# Fitting a minibinder to a DUF5675 domain-containing protein

The site on this DUF5675 domain-containing protein posed a problem of mixed chemistry. Strands and loops rich in small residues offered backbone hydrogen-bonding groups, while tyrosines and isoleucines lay among charges of both signs. An 80-residue helical minibinder had to complement all of these at once.

Target sequence: MLENQVKKKYEGSTLSDLILYDDNDQILWKGAACENAGPSTEESGTDKRITAGSYKLEWCASSKNVGLAKKYPQWYNKDRSTIAIWVKRPNDANFNNRLIRIHIGNYPQDTEGCILPGKTRGAGIVSSSADACNELYTKIKEIGIKTVDFIIKEIEA

Starting binder: QPVEFEEVKVILLGLIKEMADPATSDMVSKPFFRPKNMEYHRRNIRQLSPEERAELRAAIEELLREHPDFDFPIEELFRD

Predicted complex (target, then binder):
Amino acid sequence: MLENQVKKKYEGSTLSDLILYDDNDQILWKGAACENAGPSTEESGTDKRITAGSYKLEWCASSKNVGLAKKYPQWYNKDRSTIAIWVKRPNDANFNNRLIRIHIGNYPQDTEGCILPGKTRGAGIVSSSADACNELYTKIKEIGIKTVDFIIKEIEA
Amino acid sequence: QPVEFEEVKVILLGLIKEMADPATSDMVSKPFFRPKNMEYHRRNIRQLSPEERAELRAAIEELLREHPDFDFPIEELFRD
Repeated sequence: MLENQVKKKYEGSTLSDLILYDDNDQILWKGAACENAGPSTEESGTDKRITAGSYKLEWCASSKNVGLAKKYPQWYNKDRSTIAIWVKRPNDANFNNRLIRIHIGNYPQDTEGCILPGKTRGAGIVSSSADACNELYTKIKEIGIKTVDFIIKEIEA
Repeated sequence: QPVEFEEVKVILLGLIKEMADPATSDMVSKPFFRPKNMEYHRRNIRQLSPEERAELRAAIEELLREHPDFDFPIEELFRD
């Protein structure tokens, strides 16, 4: 289970702890995530974070991860496109067409609902996003992405 | 929610360190120097006390001394 625990809300962003657990509730990996500001939305293109709930993950191509693949070339496909993680909801074409991904980035202003991993969070953003993505992606690849549920938990103010 | 000094310090040192690293420099520098993101950092710095701003500046200068070939425009970051 990959769990995004909303921890701190800012005017322009939401920062979370991002934690990967094994089947015995032991931590395999821990970092941070940056998302757009709340409140959460089901609408496309609003620059708001996605709603709390359960999601599935799939590997995909995303040009947002060119910087990841430059540092960690294992995230290039054979056709030279770059690999990312797609956040999906089964049988929900409207949500899936938002193309919400887990990819590198430090600033919420440059995303429309995506999850931006980092090793450090603070002051409304994250740092070390390439290293965090590489570590997280490597662990997910090792255990198999189809075994990983993605859970977003909201914090009540 | 207001930013705290340690949050601003930790995040800026992390970003600047990544800009100084050739492997991540382009990925971090381009967004960092966009006007909206530079102003975001300046706004956070303006929330700090004069003593906190001086400490932050000193920490950044120390990091930059470790990377003498890296030209970071520290005065633009601290501009009012």

Every structure and outcome here was computed rather than measured, so each statement about binding is a prediction. Each round altered the best design so far, called the reference, and was compared with it. Residues belong to the binder unless marked as the target's.

## Round 1: L15→Y + T24→E + K36→Y

L15 in helix 1 lay against target N106 and S127, loop residue T24 against target K71, and K36 in helix 3 against target Q109. Through these changes, predicted affinity fell sharply. No reliable complex emerged. Tyrosine may have been too bulky at position 15, but its effect was not isolated.

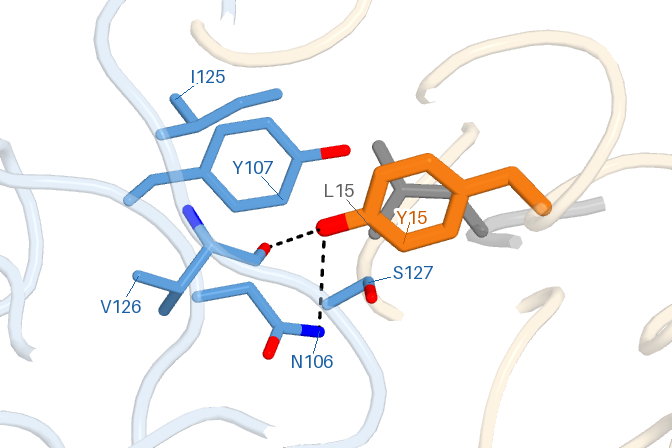
L15→Y beside target N106, Y107 and S127, with the old side chain gray, the new one orange and target residues blue. Throughout, dashed lines are the polar contacts of just the one model drawn; only those that persist from model to model count as bonds in the text.

## Round 2: I11→L

I11 in helix 1 rested on target strand residues R121, G122, I125, V126 and S127. The leucine variant was expected to bind less tightly than the reference. L11 kept all these contacts except target R121. E7 lost its hydrogen bond to the backbone of target A123, while Y40 gained one to that of target G124. Isoleucine's branch near the backbone probably fitted these strands better.

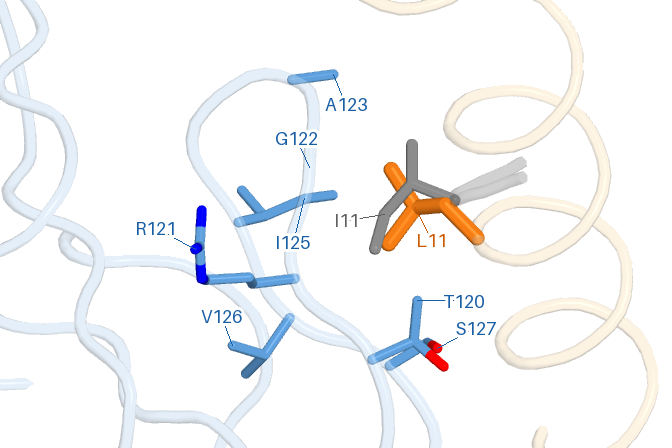
I11→L with target R121, G122 and I125 to S127.

## Round 3: N37→V

N37 in helix 3 leaned on target Y107. With valine there, the modelled binder appeared to bind less tightly. Its placement was uncertain, so contacts offered no explanation. Losing a polar amide beside the tyrosine may have mattered.

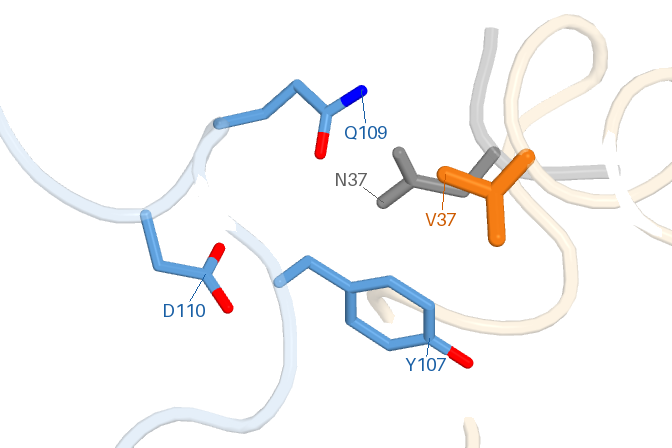
N37→V near target Y107, Q109 and D110.

## Round 4: E7→S

E7 in helix 1 formed a salt bridge with target K8, hydrogen-bonded to target Y10 and the backbone of target A123, and touched target G122. On the change to serine, predicted affinity held about steady, and the reference was kept. S7 retained only the contact with target G122, suggesting that glutamate's polar bonds barely repaid the cost of shedding water.

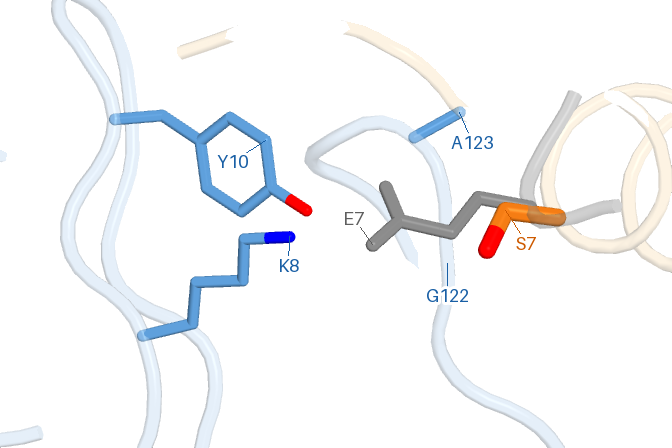
E7→S with target K8, Y10, G122 and A123.

## Round 5: E7→D

The same glutamate, which reached target K8, Y10, G122 and A123, was shortened by one carbon. This variant was expected to bind about as well as the reference, and was not adopted. D7 kept the salt bridge and touched target G122. Since serine had fared similarly, the bridge seemed dispensable.

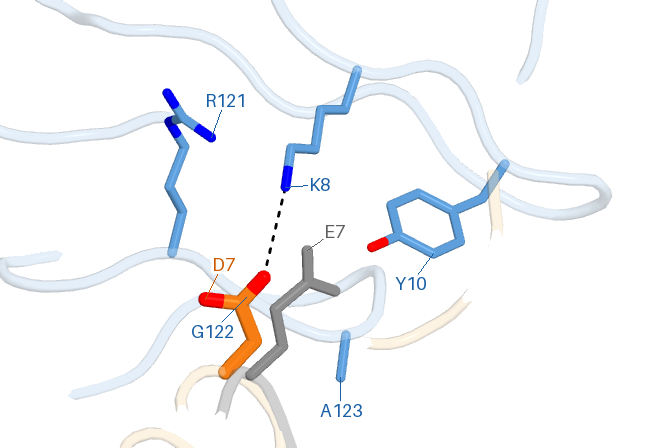
E7→D with target K8, Y10 and R121 to A123.

## Round 6: Q1→F + E18→Q

Terminal Q1 grazed target K9 and Y10, while E18 in helix 1 lay against target S128 and hydrogen-bonded to its backbone. With both replaced, the binder appeared to bind less tightly in the prediction. No dependable pose was found, leaving open whether the added ring or the lost charge was responsible.

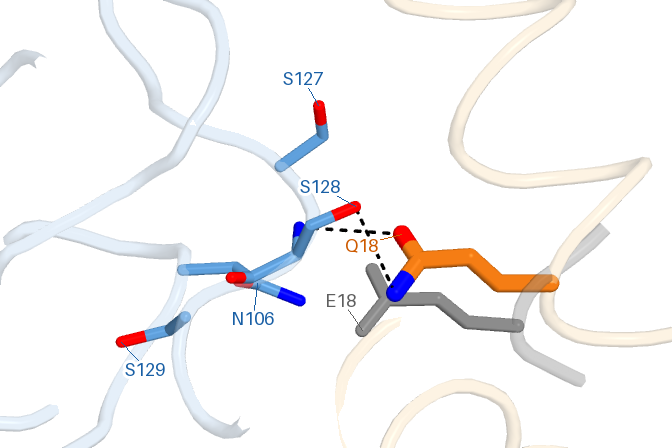
E18→Q near target N106 and S127 to S129.

## Round 7: Q1→Y + I11→L + H41→I

Q1 brushed target K9 and Y10, I11 sat on the target strands, and H41 in helix 3 pressed against target Y107 and hydrogen-bonded to it. Through this combination, computed affinity dropped steeply. The binder could not be placed with confidence. I11→L had already been unfavorable alone, and removing histidine's hydrogen bond plausibly added to the cost.

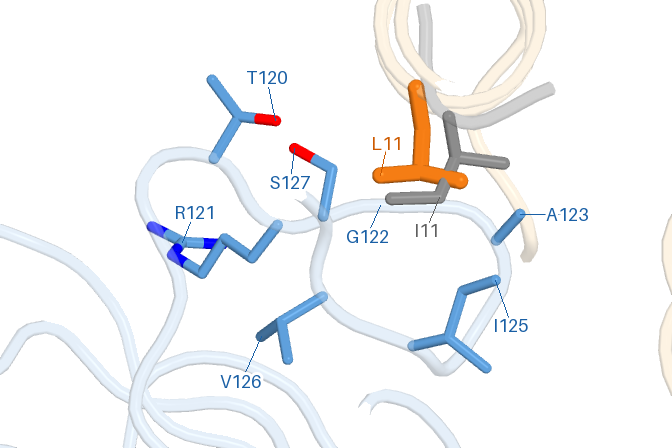
I11→L amid target T120 to A123 and I125 to S127.

## Round 8: I11→D + M27→L + H41→S

I11 covered the target strands, M27 in helix 2 touched target G67, I104 and A130, and H41 bonded to target Y107. The variant was expected to bind less tightly than the reference. D11 hydrogen-bonded to the backbone of target G122 and A123 but no longer reached target R121, V126 or S127. L27 lost target A130, and S41 scarcely met target Y107. The new polar bonds apparently did not make up for the lost packing.

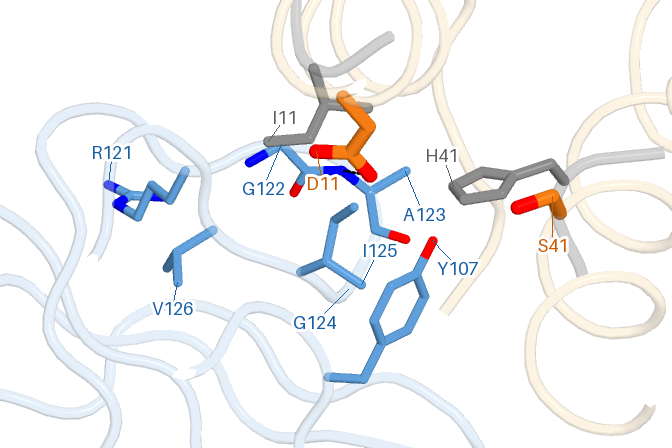
I11→D + H41→S with target Y107 and R121 to V126.

## Round 9: E7→K + K36→L + R43→E

E7 paired with target K8, while in helix 3, K36 touched target Q109 and R43 formed a salt bridge with target E11. With these changes, modelled binding appeared weaker. K7 touched target G122 but sat near the positive target R121, and neither L36 nor E43 held a lasting contact. Charge repulsion and the lost helix 3 contacts were both plausible causes.

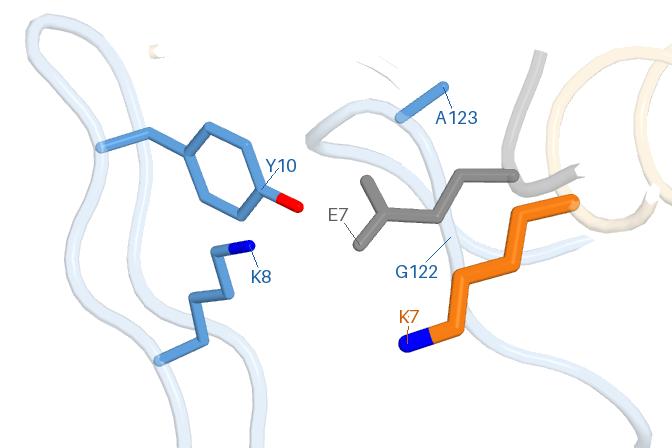
E7→K with target K8, Y10, G122 and A123.

## Round 10: P2→E + F32→M

P2 in the terminal loop had no stable target contact, and F32 in helix 2 only skimmed target Y107. Through these changes, predicted affinity rose, and the variant became the reference. E2 and M32 engaged the target no more than their predecessors had, although Q1 gained a hydrogen bond to the backbone of target E11. Removing proline may have freed the terminus, but the contacts explained little.

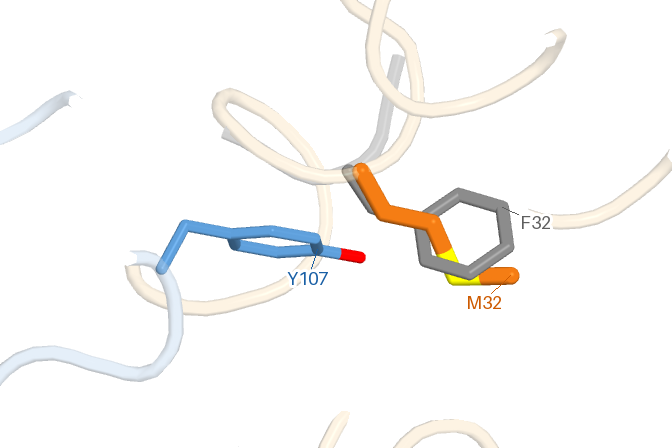
F32→M beside target Y107.

## Round 11: P31→T + M32→P + R34→L

In helix 2, P31 rested on target Y107 and M32 grazed it, while loop residue R34 formed a salt bridge with target D110. The variant was predicted to bind less tightly than the reference. T31 and P32 preserved the tyrosine contacts, but L34 found no partner, and Q1 lost its new hydrogen bond. The missing bridge was a likely cause, though moving the proline could also have strained the helix.

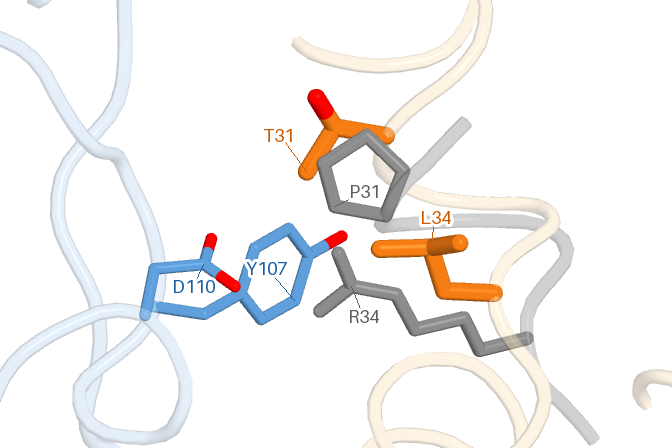
P31→T + R34→L with target Y107 and D110.

## Round 12: M27→D

In the reference, M27 made nonpolar contacts with target I104 and A130. With aspartate, the modelled binder appeared to bind more tightly, and the change was carried forward. D27 exchanged those contacts for a salt bridge with target K70. Beside this lysine-bearing target helix, a complementary charge seemed worth more than hydrophobic packing.

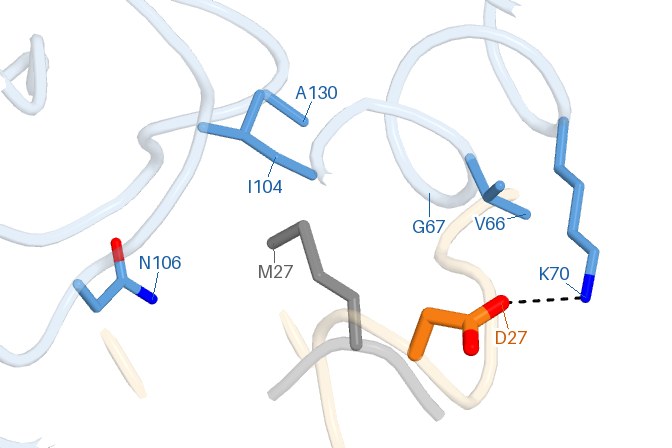
M27→D among target G67, K70, I104 and A130.

## Round 13: I11→F + T24→V + M32→F

I11 lay on the target strands, while T24 and M32 lightly touched target K71 and Y107, respectively. Through these changes, computed affinity fell a long way. The model settled on no trustworthy arrangement. A phenyl ring at position 11 may have crowded the strands, although the other changes could have contributed.

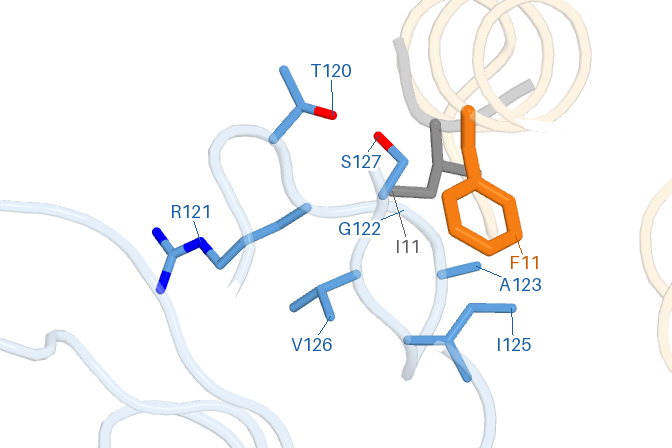
I11→F with target R121, G122 and I125 to S127.

## Round 14: I11→F + H41→Q

This round altered both I11 on the target strands and H41, the hydrogen-bonding partner of target Y107. The variant was expected to bind far less tightly than the reference. Its pose was unresolved. Phenylalanine was common to this round and the previous one, which strengthened the suspicion of crowding without proving it.

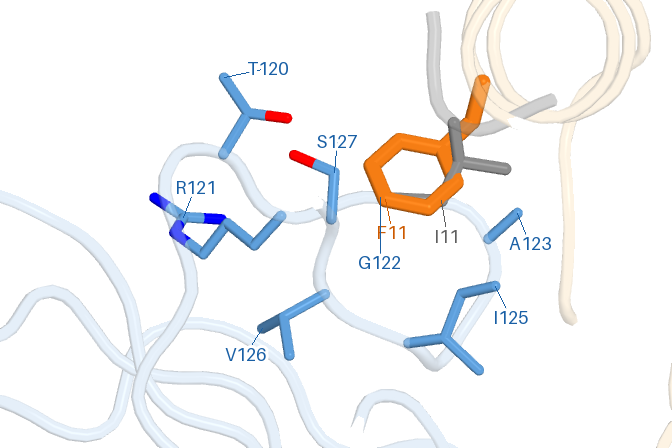
I11→F facing target T120 to A123 and I125 to S127.

## Round 15: A23→K

Loop residue A23 sat against target K71. With lysine, the binder appeared to bind more tightly in the prediction, and it became the reference. K23 still touched target K71, and V10 lost its contact with target T120. These contacts did not explain the gain.

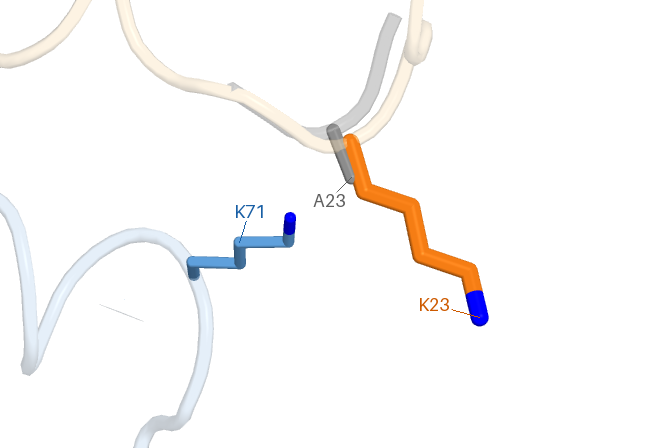
A23→K beside target K71.

## Round 16: G14→I + P31→T + Y40→M

G14 in helix 1 hardly reached target S127 and S128, P31 lay on target Y107, and Y40 in helix 3 hydrogen-bonded to the backbone of target A123. Through these changes, predicted affinity rose, and all three were kept. I14 now met target T120, M40 nestled against target P108, G124 and I125, and T31 only brushed target Y107 and D110. E2 took over Q1's contacts with target Y10 and E11. Added nonpolar packing probably helped, though no single change could be credited.

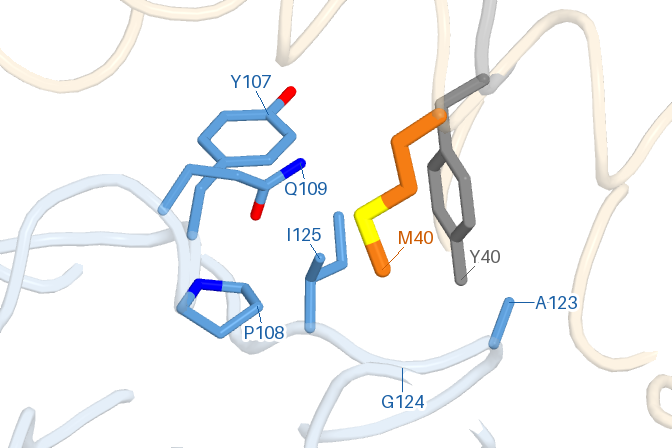
Y40→M with target Y107 to Q109 and A123 to I125.

## Round 17: D26→E

Loop residue D26 lay against target K71 and formed a salt bridge with it, close to the like-charged target D131. The glutamate variant was expected to bind far less tightly than the reference. E26 made no persistent contact. The bridge from D27 to target K70 and the hydrogen bond from T24's backbone to target K71 also vanished, despite some new packing elsewhere. One extra carbon seemed enough to pull this region out of register with the lysines.

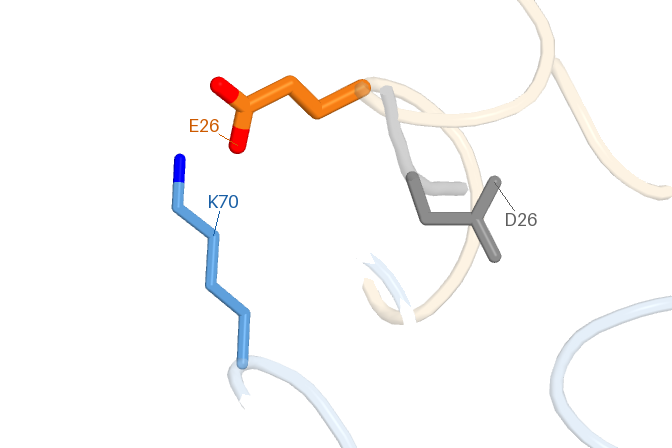
D26→E near target K70, with the old binder laid onto the new pose.

## The resulting design

The best design came from round 16 and was predicted to bind far more tightly than the start. It carried P2→E + G14→I + A23→K + M27→D + P31→T + F32→M + Y40→M.

Final binder: QEVEFEEVKVILLILIKEMADPKTSDDVSKTMFRPKNMEMHRRNIRQLSPEERAELRAAIEELLREHPDFDFPIEELFRD

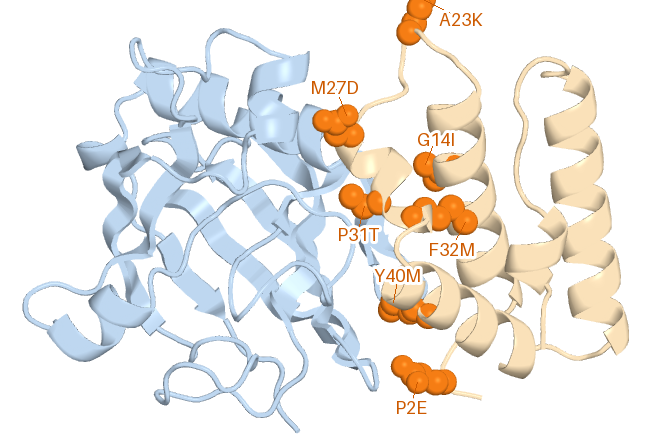
The whole final complex, with the target pale blue, the binder pale orange and side chains that differ from the start as orange spheres.

## What this target wants

Against the target strands, the predictions favored aliphatic side chains of the appropriate shape: isoleucine at position 11 and, on the evidence of a combined change, I14 and M40. Opposite target K70 and K71 they favored short acids, D26 and D27. Around target Y107 they favored keeping polar N37 and probably H41. Basic R34 and R43 complemented target D110 and E11, though neither was tested alone. K23 and the pair E2 and M32 were favored for unclear reasons, while position 7 tolerated serine or aspartate despite glutamate's many bonds.

The predictions argued most directly against lengthening D26, swapping I11 for leucine and placing valine at position 37. Less directly, they disfavored an aromatic or acidic residue at position 11 and the removal of the arginines that faced the target's acids.